Mutations in a minibinder against a Methylomonas HNH domain-containing protein

The site on this Methylomonas HNH domain-containing protein mixes arginines, lysines and histidines with exposed loop backbone and a few nonpolar side chains. A binder must compensate for the water it displaces from these polar groups. All structures were predicted, and effects on binding were computed from them rather than measured.

Target sequence: MARARKSLVKPRLIAFNRQAGRCFYCEQPMWMNNLDEFASSHRLKPSQAMHLKCTGEHLQAHSEGGKADRTNIVAVCAYCNRLRHQRKEPPTPEDYKALVNRRLSQGKWYGLRL

Starting 83-residue minibinder: MPSFRERFRREFVEALDDGDYRGIRRLLREARRAGLVVSERRLIRALRRLLERLRRAGELDDQSYYYYARFLEDDARAFLRRA

In silico complex, binder last:
Amino acid sequence: MARARKSLVKPRLIAFNRQAGRCFYCEQPMWMNNLDEFASSHRLKPSQAMHLKCTGEHLQAHSEGGKADRTNIVAVCAYCNRLRHQRKEPPTPEDYKALVNRRLSQGKWYGLRL
Amino acid sequence: MPSFRERFRREFVEALDDGDYRGIRRLLREARRAGLVVSERRLIRALRRLLERLRRAGELDDQSYYYYARFLEDDARAFLRRA
């Protein structure tokens, strides 16, 4: 009885372009399908560049009543996306963005700043 | 007509590529309800073998393979326990 999962490829691409190719959270550049070119141009190892792969993140307008969820997709790098969803209770997008930027300023986020 | 197992595995890889963790959690819950997996370790092993087959078939590039294999090795158990 499972319903098919909706692909995020198109909304991810739309968000990527809207965000000028930068992560919604850490604001660092991302790549879609050009890993080797991206890694070379940023002088990264391929393994480092995989952290900056563009992924899709659901933003939801979540009211305290819990009733009117609207799903919007923003483009986020794989690192920020994975770590947000490893948390037991993922913070709101706004709170997470503040946390990520604080950690980046302290040199404590992935250790990579472009 | 692909079996549930085949469809689940394909959708799981697609969800990894999208970074769709909400979709991944839903897929894992559906697999448990359908009795597809006995343990998290068996599921992770089956998914690792799927990634390897896709790589050998040229349907998954090397860097994606290593990245998703890393996720399966490092993060998936903690992620599955919370799903």

Each step was compared with the parent, the best design up to that point. Residues belong to the binder unless labelled as target residues.

1. R26Y, Y67F and A69M were introduced together. R26 hydrogen-bonded to the backbone of target R3, Y67 lay against target M50 and A78, and A69 had no persistent contact. Computed binding went up, and this design became the parent. Y26 and F67 kept the same partners and M69 gained none, so the contacts did not explain the gain.

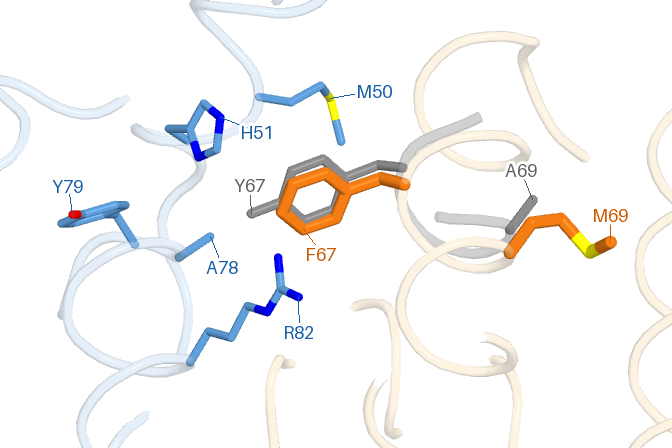
Y67F and A69M with target M50, A78 and R82, showing old side chains in gray, new ones in orange and target residues in blue. Only one of the repeated predictions is pictured each time, with dashes for its possible hydrogen bonds; the text goes by what most predictions agree on, which may be fewer bonds.

2. Y21S removed a helix 2 ring resting on target N81, R82 and H85, while R70W removed a positive charge near target R82. The result was a predicted loss, and the parent was kept. W70 met target M50, H51, A78 and R82; S21 hydrogen-bonded to target N81 and still touched target H85. Losing the tyrosine's broad surface may have outweighed the new contacts.

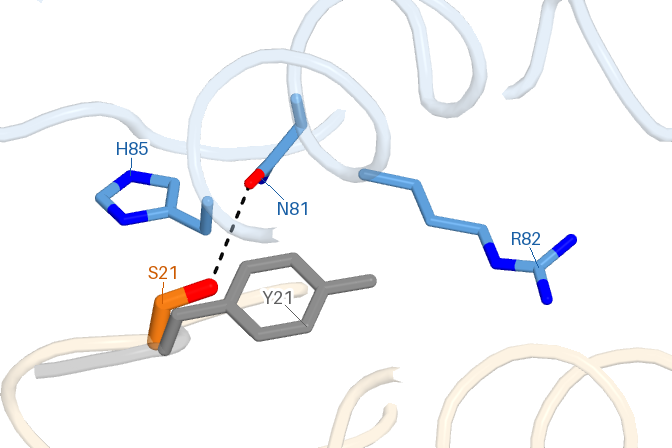
Y21S with target N81, R82 and H85.

3. R22D reversed the charge of a helix 2 residue hydrogen-bonded to target H58, and S64T altered one that grazed target M50. The pair was predicted to strengthen binding and was carried forward. D22 fitted against target H58, A61 and H62, hydrogen-bonding to the backbone of the last, while T64 stayed peripheral. A short carboxylate can accept a backbone hydrogen bond and probably suited this basic surface better than arginine.

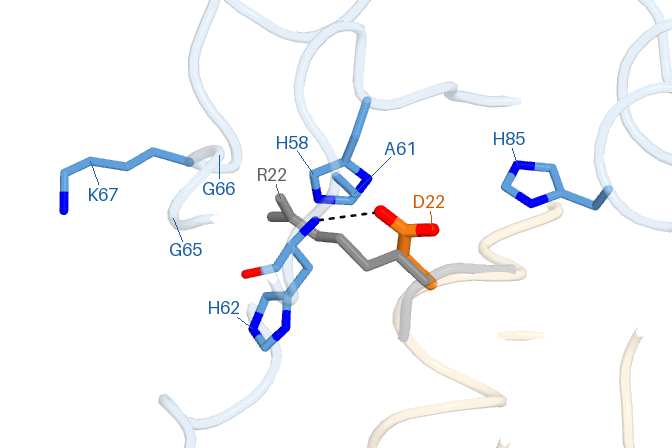
R22D with target H58, A61 and H62.

4. D20Y and D75Q replaced two acids. Loop residue D20 formed a salt bridge with target R5 and touched target L8; D75, in helix 4, paired with target R82 and touched target Q86. Computed binding fell sharply, and neither mutation was kept. The complex could not be modelled reliably, leaving the missing charge pairs a plausible but unconfirmed cause.

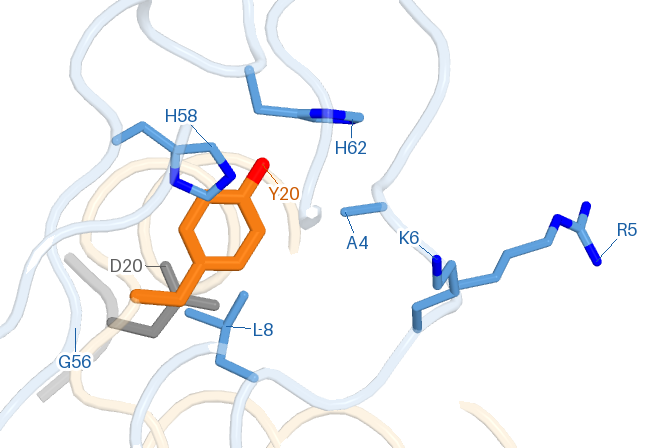
D20Y with target R5, L8 and H58.

5. D18E was combined with T64K. D18, in helix 1, formed salt bridges with target R5 and R12 and hydrogen bonds to the backbone of target L8 and G56; T64 skimmed target M50 and K53. The mutations were predicted to weaken binding and were dropped. K64 remained marginal, while E18 gained target S7 and V9 but lost target R12. F67 and F71 also left target R82, suggesting an unfavorable shift in the fit.

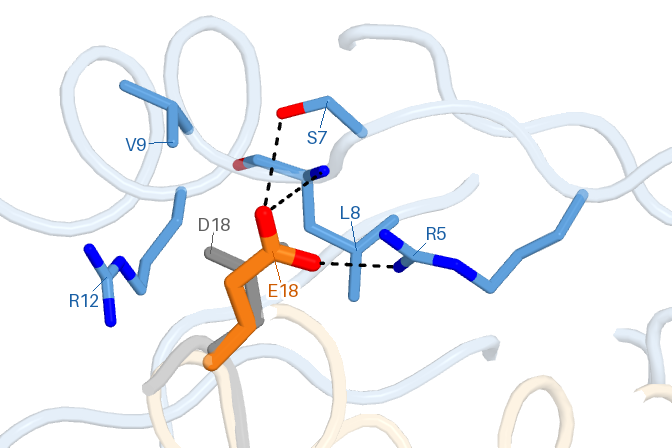
D18E with target R5, S7, L8, V9 and R12.

6. D17L was paired with Y21S. D17 formed salt bridges with target R12 and K53, and Y21 covered target N81, R82 and H85. A large predicted loss left the parent in place. L17 only brushed target R12, and S21 behaved as in step 2. Losing charge pairing along with aromatic packing probably compounded the cost.

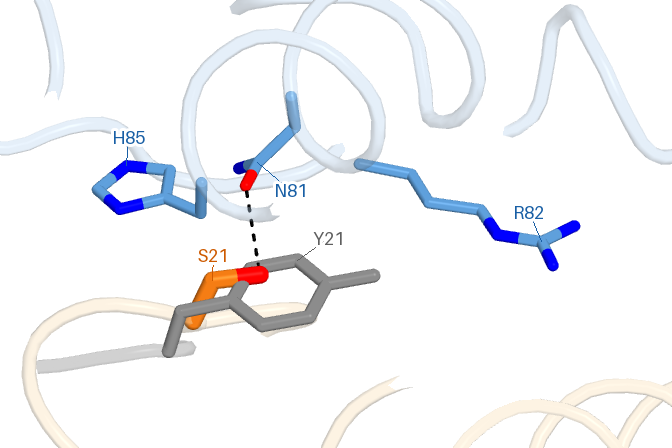
Y21S beside target N81, R82 and H85.

7. This step combined R48K, Q63A and Y66R. Of the original residues, only Q63 steadily contacted the target, at its L35, P46 and M50. Computed binding dropped steeply, and all three were discarded. A63 retained just a faint contact with target L35, and K48 and R66 found no partners. Lost packing or an indirect effect on the binder's helices could have been responsible.

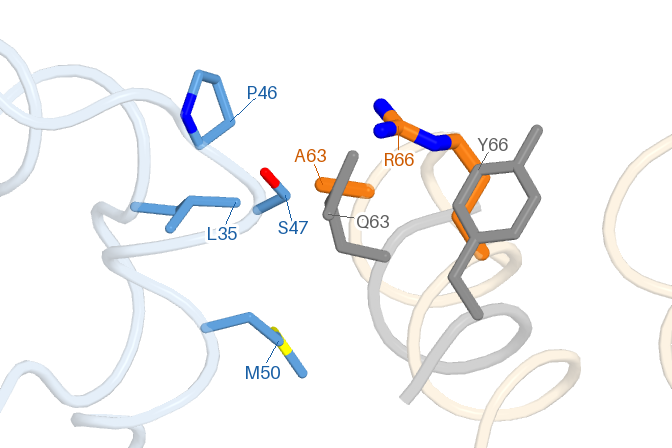
Q63A and Y66R with target L35, P46 and M50.

8. D18T and D22Y replaced, respectively, the acid paired with target R5 and R12 and the acid beside target H58, A61 and H62. They were predicted to impair binding and were not retained. T18 lay against target L8, V9 and R12 without side-chain hydrogen bonds or salt bridges, and Y22 reached only target H58. Packing apparently did not make up for the lost polar interactions.

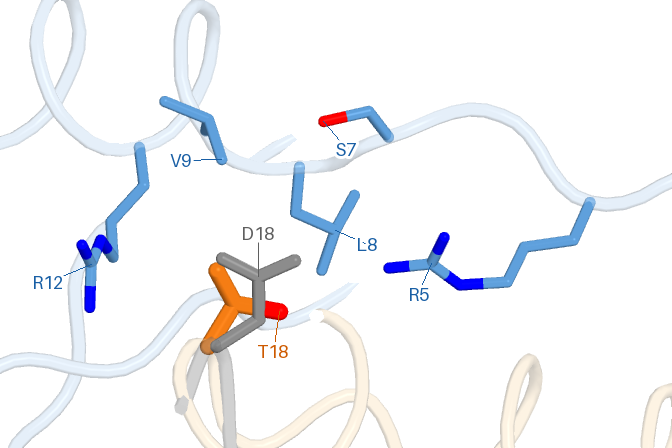
D18T with target R5, L8, V9 and R12.

9. D18T was next combined with Y66R and F79I. D18 bridged target R5 and R12, Y66 had no lasting contact, and F79 lightly touched target H85. The predicted loss was large, and the parent stood. T18 packed as in step 8, and neither R66 nor I79 engaged the target. Removing two aromatics from helix 4 may have disturbed the binder itself, adding to any cost at position 18.

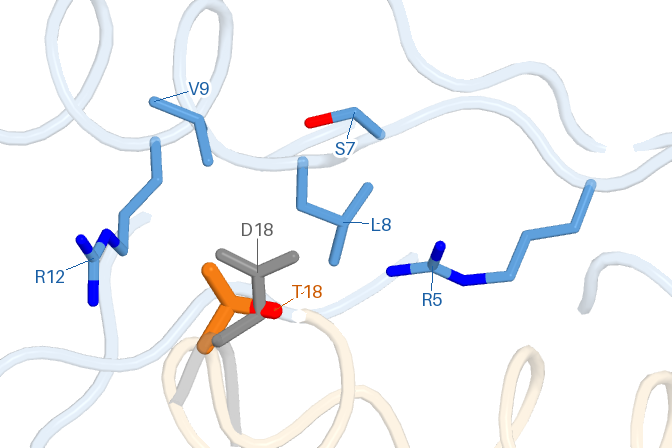
D18T beside target R5, S7, L8 and R12.

10. E14Y replaced a salt-bridge partner of target R5, and Y26Q replaced a ring lying along target A2 through R5 and against target H62. Computed binding went down markedly, so both were rejected. No dependable binding geometry emerged, although both original residues had held the target's N-terminal loop, which may have lost support.

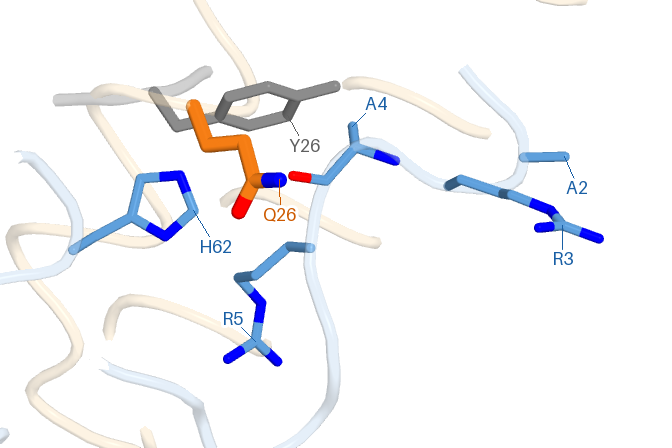
Y26Q with target A2, R3, A4, R5 and H62.

11. D22R and Y26R restored the starting arginines. D22 had bonded to the backbone of target H62, and Y26 had lined the target's N-terminal loop. The reversions were predicted to weaken binding greatly and were set aside. R22 touched target H58 and bonded to the backbone of target G66, but R26 scarcely reached target A4 and R5, and E14 lost its salt bridge. Reduced packing and added positive charge probably both contributed.

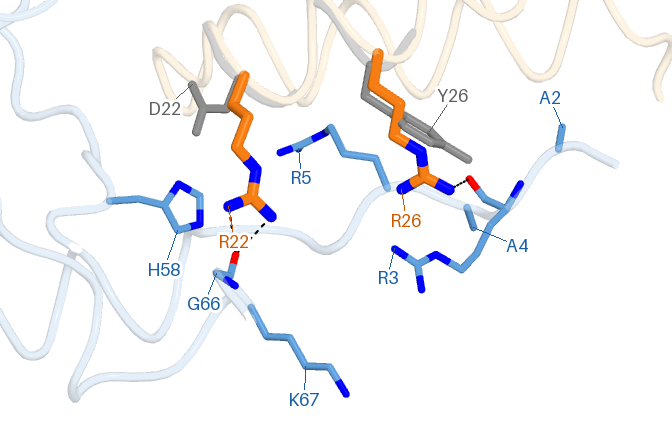
D22R and Y26R with target A4, R5, H58 and G66.

12. D22M and D75L put nonpolar side chains in place of the acids bonded to the backbone of target H62 and paired with target R82, respectively. A large predicted loss followed, leaving the parent unchanged. M22 still met target H58, A61 and H62 but lacked the hydrogen bond, and L75 had no stable contact. This suggested that polar bonding mattered at one or both sites.

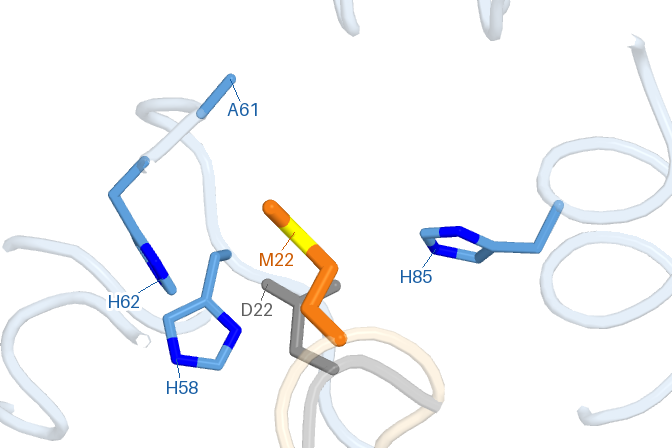
D22M with target H58, A61 and H62.

13. F71M and F79T changed two helix 4 rings, the first resting on target R82 and the second grazing target H85. Computed binding fell far below that of the parent, which was kept. M71 still touched target R82, whereas T79 had no steady partner. Elsewhere, D22 lost packing against target H62 and Y26 against target A2 and A4, so the rings may have helped position the helices.

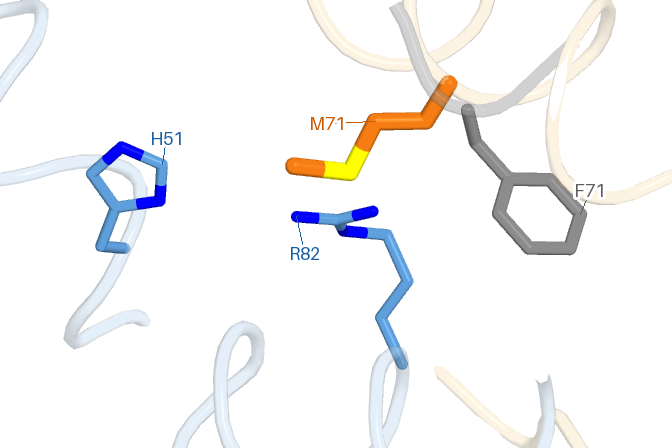
F71M with target H51 and R82.

14. D18Q replaced the acid bridging target R5 and R12 with an amide, and Y68I changed a residue without persistent target contact. The pair was predicted to improve binding and entered the parent. Q18 hydrogen-bonded to target R5 and S7 and preserved the bonds to the backbone of target L8 and G56. E11 gained a salt bridge with target R5, and R25 a hydrogen bond to target H85, although Q63 and F67 lost some packing. Glutamine may have supplied bonds that threonine lacked without the displacement of F71 seen in step 5, but its effect was not separated from that of Y68I.

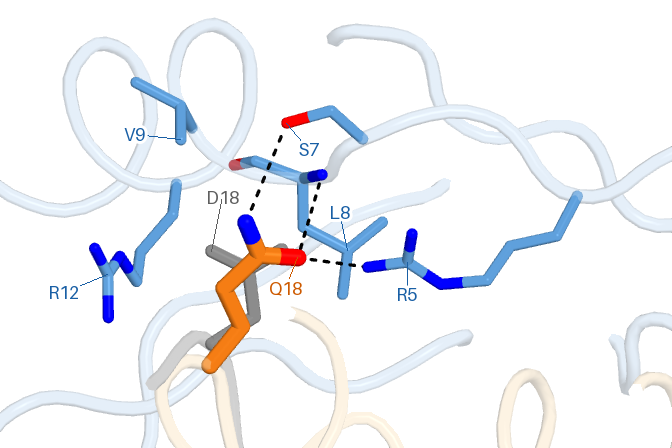
D18Q with target R5, S7, L8 and R12.

15. G23M added bulk at a helix 2 position just touching target R5, while F67V shrank a side chain seated against target M50, K53 and A78. The predicted loss was severe, and neither was adopted. The binder could not be placed with confidence, so crowding at position 23 and lost packing at position 67 remained conjectures.

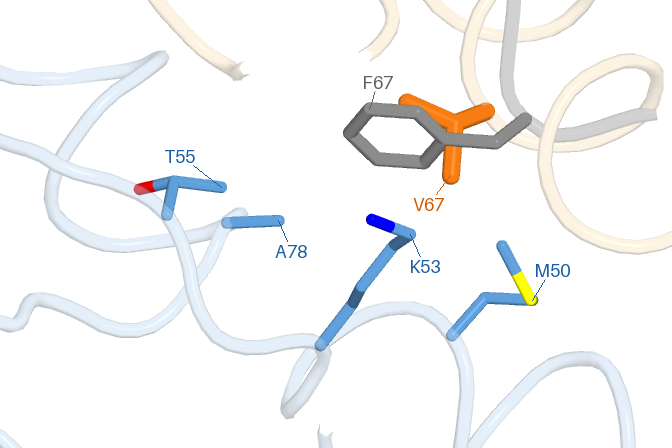
F67V with target M50, K53 and A78.

16. R25Y and R82W exchanged arginines for aromatics. R25 hydrogen-bonded to target H85, and binder R82 bonded to the backbone of target Q86 and lay against target K88. Computed binding went down, and the parent was retained. Y25 made no lasting contact and W82 only skimmed target H85, suggesting that the rings could not reproduce arginine's flexible reach and hydrogen bonding.

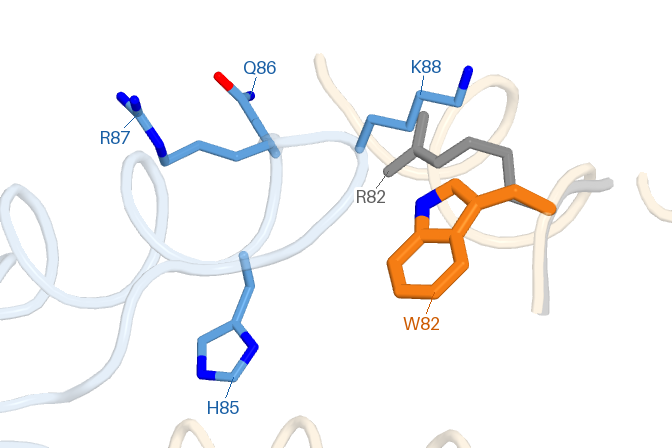
Binder R82W with target H85, Q86 and K88.

The best design came from step 14 and carried D18Q, R22D, R26Y, S64T, Y67F, Y68I and A69M. Its computed binding was far better than that of the starting design, and its interface was predicted with confidence.

Final sequence: MPSFRERFRREFVEALDQGDYDGIRYLLREARRAGLVVSERRLIRALRRLLERLRRAGELDDQTYYFIMRFLEDDARAFLRRA

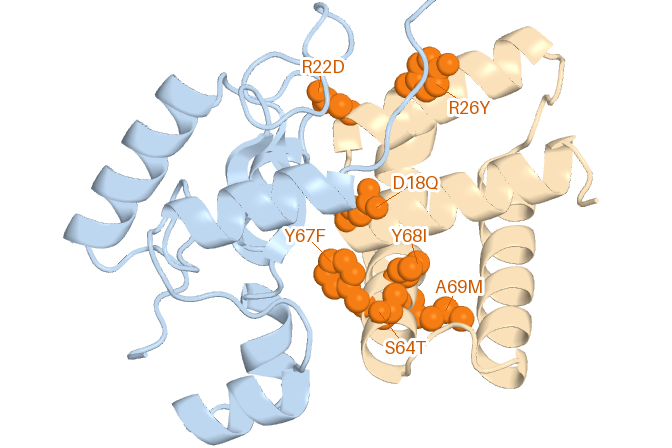
The final complex, with the target in pale blue, the binder in pale orange and side chains that differ from the start as orange spheres.

Overall, the predictions favored acids facing the target's basic residues: E11, E14 and D20 at target R5, D17 at target K53, and D75 at target R82. They also favored side chains that hydrogen-bond to target backbone, namely glutamine at 18 and aspartate at 22. Aromatic rings supplied packing, with Y21 against target N81, R82 and H85, Y26 along the target's N-terminal loop, and F67 against target M50, K53 and A78. Long polar side chains at binder positions 25, 63 and 82 added hydrogen bonds. The predictions disfavored replacing interface acids with nonpolar or aromatic residues, threonine or glutamate at 18, arginines at 22 and 26, and removal of the packing rings or the F71 and F79 pair. Because every step combined mutations, these preferences at single positions remain inferences.